Student: The target is a bacterial YCII-related domain-containing protein.

Its sequence is: MKKFVVMLKDKKAGELTQELLIQHIEHLRKMNDEGKLFICGPFKDNDKAIQIILCESLGEAINLVESDPFVKEGYYATYEVSELLEANEENNWLIDIPQTKDNLT

The starting binder is: SPAAEAFVAEAERVIEALRRVRDADELDDRLQRFFQWVNAGYRAGILPDPETLRELRRTAANVHDEQLAEIERLEAERRRRRQ

Backbone model:
């Protein structure tokens, strides 16, 4: 399982209905029940949101986020998706991965 | 509009070019760059229709996954022939 960071952007202020919110929550609940949602939430600036999706490919992550009613209805008009290479104690903060080696001087 | 039509035509050419990519990391990089480019077109007003934006993203993601599966199939075939 890989982690894909989705930044939801270009929010249409004033276009959130209760029905759309409920549909969005059902989508999030489904992803979570399937083990595909690591964390999500809006930023405090009330302008963008994040979803960290657990899946096998960039295309799978995009198809999951395209299923979100917030995206389908254009409440967030755009988003960016990137694979996160998690740095932690188990992998020694990524000291030995190819990307780190390529960036070293 | 002519600008929107030209933008969509180029987007479709970029999406189709994904089918010729033979490296999974390059495939991902090209898809991410495609998203950055279409998002910029939307913000600039060149691509004003949000439905068209969503269709381009969905089509690109589907082609990406089809090509990723082909890359993985070819790599599995190569491993079997070396064993």
């Amino acid at each position: 399982m890989k982690k894909f960071v989705v930044m939801l952007k270009d929010k249409k202020a004033g276009e959130l209905t209760q029905e759309l919110l409920i549909q969005h929550i059902e989508h999030l609940r489904k992803m979570n029940d399937e083990g595909k949602l690591f964390i999500c939430g809006p930023f405090k600036d009330n302008d963008k949101a994040i979803q960290i999706i657990l899946c096998e490919s960039l295309g799978e992550a995009i198809n999951l986020v395209e299923s979100d009613p917030f995206v389908k209805e254009g409440y967030y008009a755009t988003y960016e998706v990137s694979e996160l290479l998690e740095a932690n104690e188990e992998n020694n903060w990524l000291i030995d991965i190819p990307q780190t080696k390529d960036n070293l001087t | 509009s002519p600008a929107a039509e030209a933008f969509v035509a180029e987007a479709e050419r970029v999406i189709e070019a994904l089918r010729r990519v033979r490296d999974a990391d390059e495939l991902d990089d090209r898809l991410q760059r495609f998203f950055q480019w279409v998002n910029a077109g939307y913000r600039a007003g060149i691509l004003p229709d949000p439905e068209t934006l969503r269709e381009l993203r969905r089509t690109a993601a589907n082609v990406h996954d089809e090509q990723l599966a082909e890359i993985e199939r070819l790599e599995a075939e190569r491993r079997r022939r070396r064993q």

Tutor: All the structures and binding effects we discuss are predictions, and none of them is measured.

Student: What happens with Asp28→Asn and Tyr42→Arg in the binder?

Tutor: Predicted binding is much weaker, so the starting design remains the current lead. Both positions lie in helix 2. Tyr42 hydrogen-bonds to the target's Lys12 and rests against its Ala77 and Thr78. Arginine keeps that packing but bonds to the backbone of Ala77 instead, and its positive charge may be unwelcome near the lysine. Asn28 removes a negative charge near target Glu83 but only grazes target Leu58. Either mutation could be responsible.

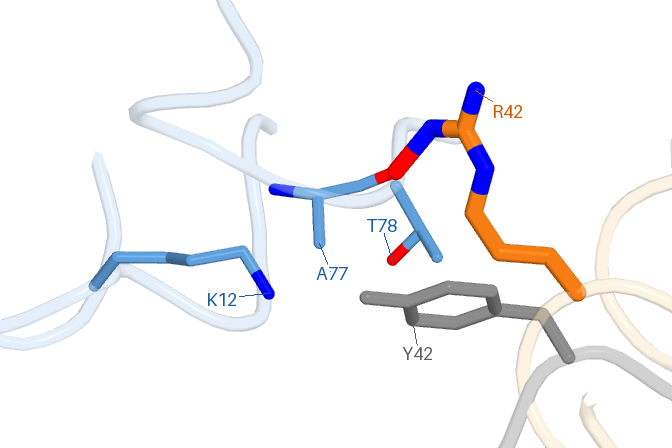
Tyr42→Arg, with the old side chain in gray, the new one in orange, and target Lys12, Ala77 and Thr78 in blue. These views use one predicted model apiece and draw its polar contacts as dashes; a bond that most other predictions lack is treated as absent in the text.

Student: How about Asp65→Pro with Leu68→Gln, in helix 3?

Tutor: That mutant scores far below the current lead. Asp65 hydrogen-bonds to target Ser57 and the backbone of Glu60, whereas proline makes no lasting contact. Gln68 settles against target Glu60, and the binder shifts its position. Proline lacks the backbone NH that a helix uses, so distortion is a plausible cause, though the glutamine may contribute.

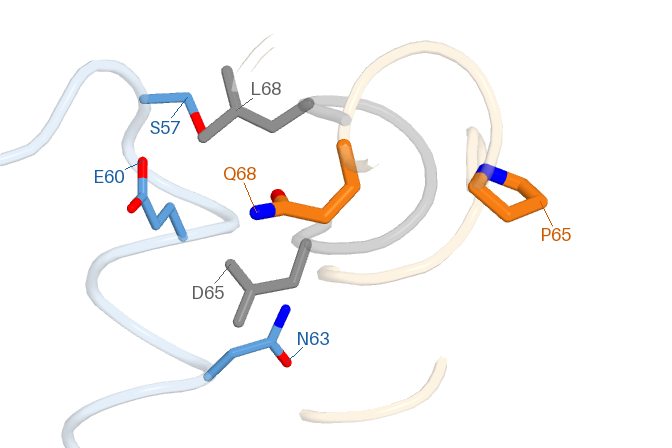
Asp65→Pro and Leu68→Gln near target Ser57, Glu60 and Asn63, with the old binder laid onto the new pose.

Student: And if Leu68→Gln is paired with Leu31→Ala?

Tutor: The calculation strongly disfavors it. Leu31, in helix 2, nestles against the target's Leu58 and Ile62, while alanine scarcely reaches Leu58. Gln68, like the leucine before it, only skims the target. Leaving that hydrophobic patch less covered probably hurts, but the alanine is not tested alone.

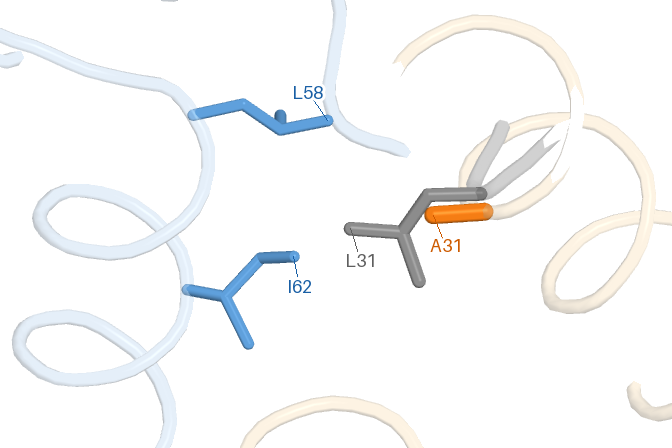
Leu31→Ala beside target Leu58 and Ile62.

Student: What does Asn39→Tyr do by itself?

Tutor: It gives a far poorer predicted binder. Asn39, in helix 2, lies against target Thr78 and hydrogen-bonds to the backbone of target Tyr79, in a strand. A small amide is well suited to pairing with exposed strand backbone, and a bulky ring probably cannot take its place. The mutant has no reliable modelled placement, so its new contacts are unknown.

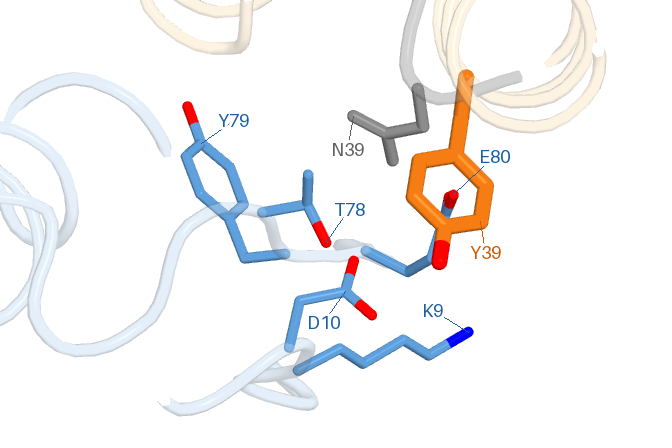
Asn39→Tyr with target Lys9, Asp10, Thr78, Tyr79 and Glu80.

Student: What about Asn39→Ser together with Gln32→His?

Tutor: This pair is far inferior by the score. Gln32, also in helix 2, touches target Leu58 and hydrogen-bonds to target Ser82 and the backbone of Val81. The mutant therefore replaces both amides that bond to this strand, and its pose is too uncertain to interpret. Serine may be too short to do the job of Asn39, but its effect cannot be separated from the histidine's.

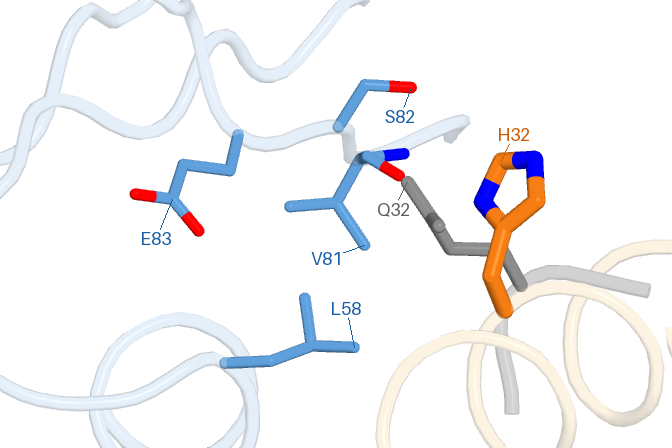
Gln32→His with target Leu58, Val81, Ser82 and Glu83.

Student: How does Asp65→Ala fare?

Tutor: It scores about level with the current lead and is not carried forward. Alanine gives up the hydrogen bonds to target Ser57 and Glu60, along with the packing against Gly59. Those contacts apparently add little, or alanine's preference for helices compensates. This suggests that the earlier proline mutant suffers from something beyond losing the aspartate.

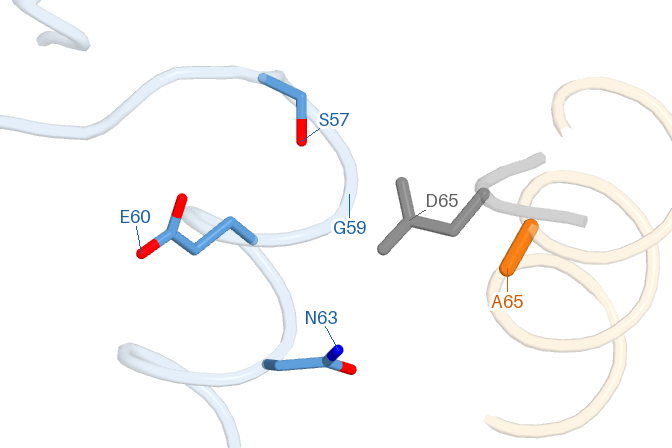
Asp65→Ala near target Ser57, Gly59, Glu60 and Asn63.

Student: What comes of Asp28→Glu and Arg57→Tyr?

Tutor: Predicted binding is weaker. Glu28 behaves much like aspartate, touching target Leu58 and staying near the like charge of Glu83. Arg57, in helix 3, forms a salt bridge with target Glu66 and a hydrogen bond to the backbone of target Ala77. Tyrosine preserves the packing against the target's Glu66 and Tyr79 but makes neither polar link. That loss is a likely cause, even though binder Arg54 takes over the bond to Ala77.

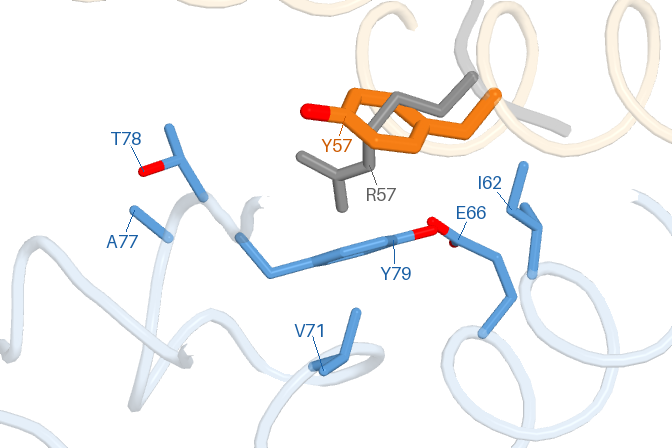
Arg57→Tyr among target Ile62, Glu66, Val71, Ala77, Thr78 and Tyr79.

Student: And Arg54→Val alone?

Tutor: It scores below the current lead. Arg54 extends from helix 3 to lie against target Lys72, while valine only brushes the target's Glu66, Val71 and Lys72. A nonpolar, branched side chain is probably a poor match for this largely charged surface, and valine is also less comfortable in a helix.

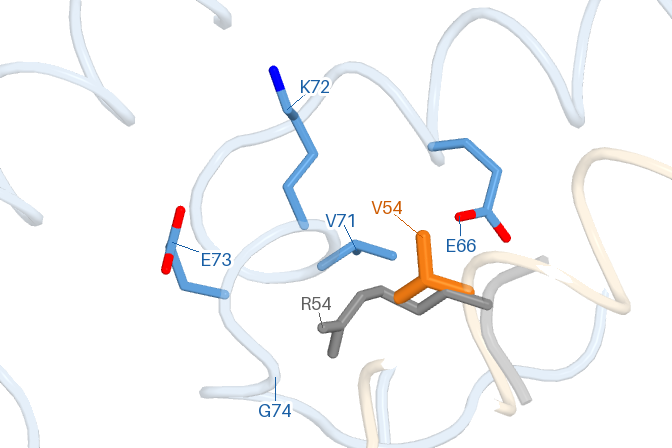
Arg54→Val with target Glu66, Val71, Lys72, Glu73 and Gly74.

Student: Where does Asn39→Met land?

Tutor: It is a poorer predicted binder. Methionine still leans on target Thr78 but loses the hydrogen bond to the Tyr79 backbone. Nearby, binder Tyr42 loses contact with target Lys12 and Ala77, and binder Arg57 loses its backbone bond. Packing alone seems unable to replace the amide.

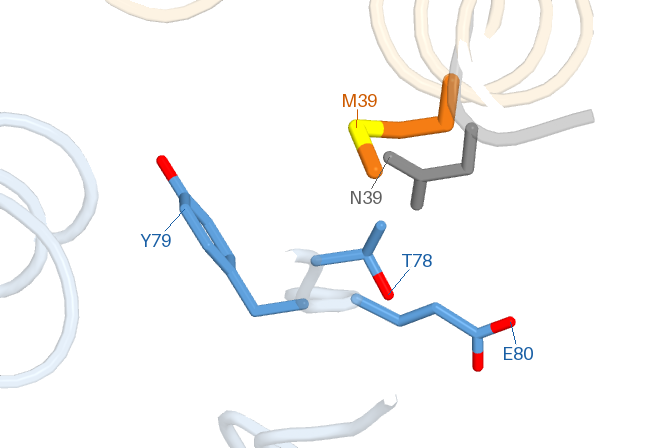
Asn39→Met beside target Thr78, Tyr79 and Glu80.

Student: What about Asn39→Ile with Leu68→Ala?

Tutor: That mutant is heavily disfavored by the calculation, and no trustworthy pose emerges. Isoleucine's side chain cannot hydrogen-bond to the target strand. Since Leu68 hardly meets the target, position 39 is the likelier source of trouble, in line with the other replacements there.

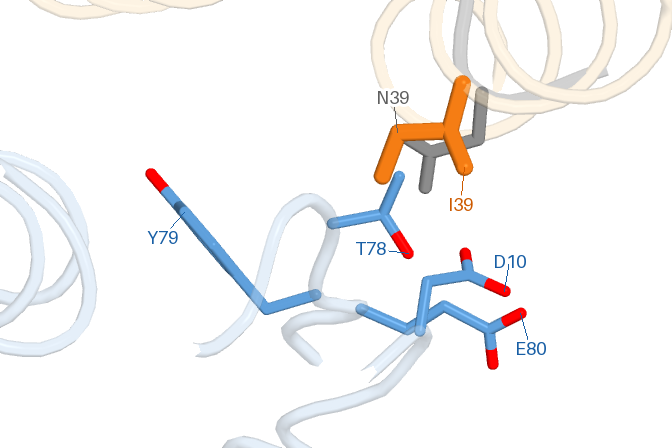
Asn39→Ile near target Asp10, Thr78, Tyr79 and Glu80, with the mutant laid onto the earlier design's pose.

Student: How do Phe35→Leu and Arg54→Lys do?

Tutor: Predicted binding is much stronger, and this mutant becomes the current lead with both mutations. Phe35, in helix 2, contacts target Ile62 and Tyr79, whereas leucine touches only Ile62. Lys54 keeps the packing against target Lys72 and adds a hydrogen bond to its backbone. Leucine may fit the hydrophobic patch more easily, or the lysine's bond may help, but neither can be credited separately.

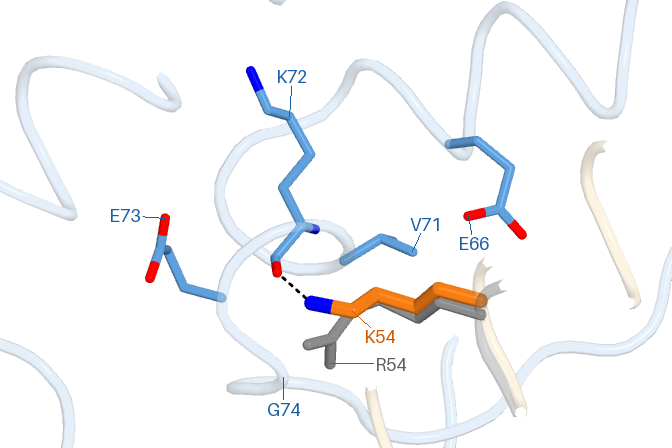
Arg54→Lys with target Glu66, Val71, Lys72, Glu73 and Gly74.

Student: From there, what does Lys54→Ser do?

Tutor: It scores above the current lead and replaces it, so Leu35 and Ser54 go forward. Serine gives up the contacts with target Lys72 and hydrogen-bonds to target Glu66 instead. Taken with the valine result, this suggests that a well-placed polar group matters more here than length or positive charge.

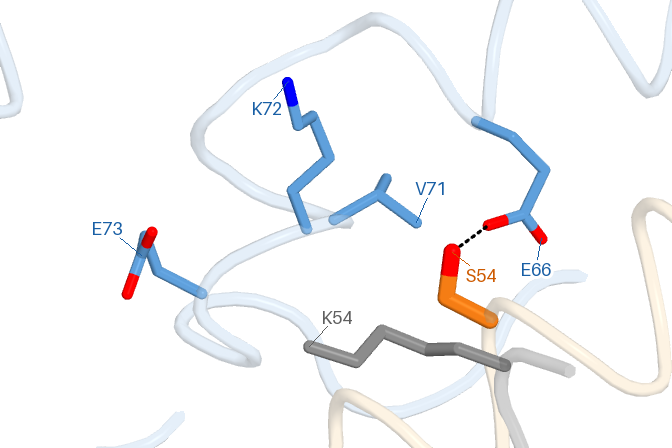
Lys54→Ser near target Glu66, Val71, Lys72 and Glu73.

Student: What is the effect of Gln32→Arg?

Tutor: Predicted binding is essentially unchanged, and the current lead keeps its glutamine. Arginine loses the hydrogen bonds to target Val81 and Ser82, making only glancing contact with them and Leu58. Those bonds appear dispensable, which points tentatively to position 39 in the earlier histidine and serine mutant.

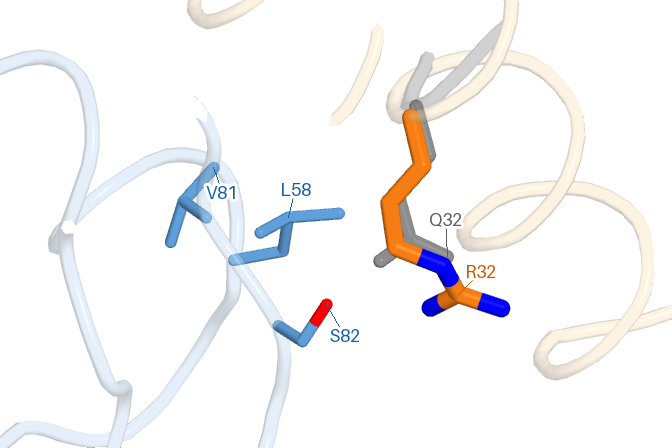
Gln32→Arg beside target Leu58, Val81 and Ser82.

Student: And Pro50→Gly with Thr52→Leu?

Tutor: The score is about the same, and neither mutation is kept. Both sit early in helix 3. Pro50 rests against target Glu73, a contact that glycine lacks, while position 52 has no persistent target contact with either side chain. This edge of the interface seems tolerant.

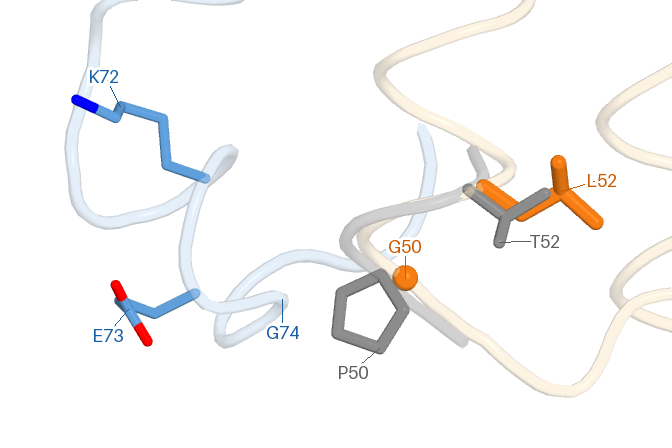
Pro50→Gly and Thr52→Leu with target Lys72, Glu73 and Gly74.

Student: How does Leu31→Phe compare?

Tutor: It is a much poorer predicted binder. The ring still meets target Leu58 and Ile62, but binder Asp28 comes away from Leu58 and binder Gln32 loses its bond to target Ser82, while helix 3 picks up other contacts. The extra bulk may force the helices to seat differently. Together with the alanine mutant, this suggests that the patch suits a side chain of leucine's size.

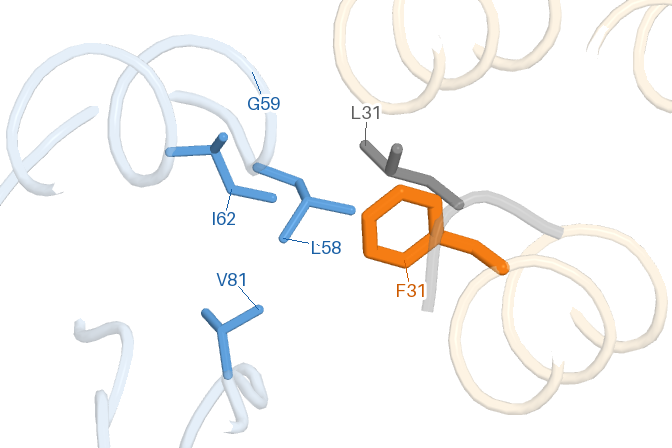
Leu31→Phe among target Leu58, Gly59, Ile62 and Val81.

Student: What happens with Asp28→Lys and Asn62→Tyr?

Tutor: The mutant is inferior by the score. Lys28 stays against target Leu58 and turns the like-charge pairing with target Glu83 into a salt bridge, which looks helpful. In helix 3, however, Asn62 hydrogen-bonds to target Asn63, and tyrosine finds no stable partner. That loss may outweigh the bridge, though the contacts do not settle which mutation is costly.

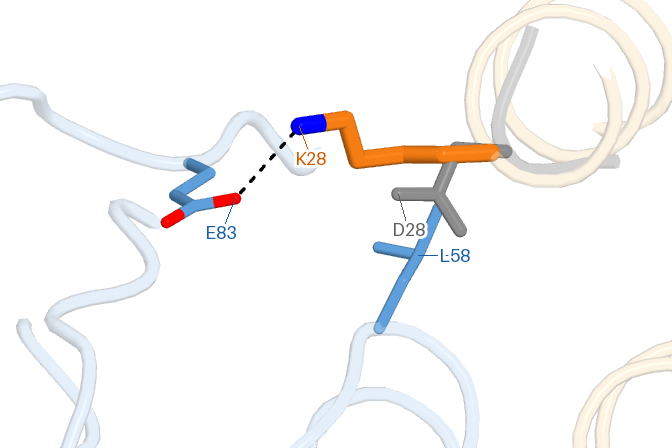
Asp28→Lys beside target Leu58 and Glu83.

Student: What about Arg57→Gln with His64→Tyr?

Tutor: It scores far below the current lead. Gln57 still touches target Tyr79 and hydrogen-bonds to target Glu66, but the salt bridge and the bond to the Ala77 backbone are gone. Further along helix 3, Tyr64 presses against target Leu58, which histidine only grazes, and binder Leu31 loses contact with target Ile62. Both mutants lacking Arg57 score lower, suggesting that its charge and reach matter, but each carries a second mutation.

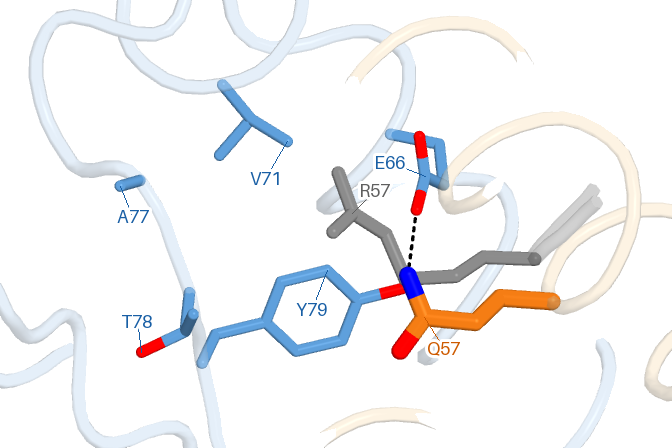
Arg57→Gln with target Glu66, Val71, Ala77, Thr78 and Tyr79.

Student: Which design comes out best overall?

Tutor: The one carrying Phe35→Leu and Arg54→Ser relative to the start. Its predicted binding is much stronger than the starting design's, and its interface is modelled with confidence.

Its sequence is: SPAAEAFVAEAERVIEALRRVRDADELDDRLQRFLQWVNAGYRAGILPDPETLSELRRTAANVHDEQLAEIERLEAERRRRRQ

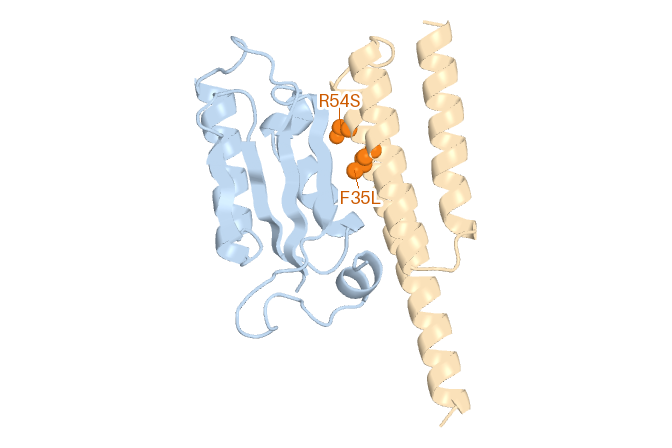
The whole final complex, with the target in pale blue, the binder in pale orange, and the changed side chains Leu35 and Ser54 as orange spheres.

Student: So what does this target want from a binder?

Tutor: The predictions favor medium-sized aliphatic side chains over the target's Leu58 and Ile62, supplied by leucines at binder positions 31 and 35, although Leu35 is never tested alone. They favor asparagine at binder position 39, where it bonds to the backbone of target Tyr79. Around target Glu66, they favor a small hydrogen-bonding serine at binder position 54 and probably arginine at 57, which both forms a salt bridge and reaches the target strand. Binder Tyr42 and Asn62 may be worth keeping too, on the evidence of paired mutations, while positions 32, 50, 52 and 65 tolerate some change.

The predictions disfavor an aromatic ring at binder position 31, valine at 54 and every replacement tried at 39. With less certainty, they also argue against alanine at 31, a neutral residue at 57 and proline within the helix at 65.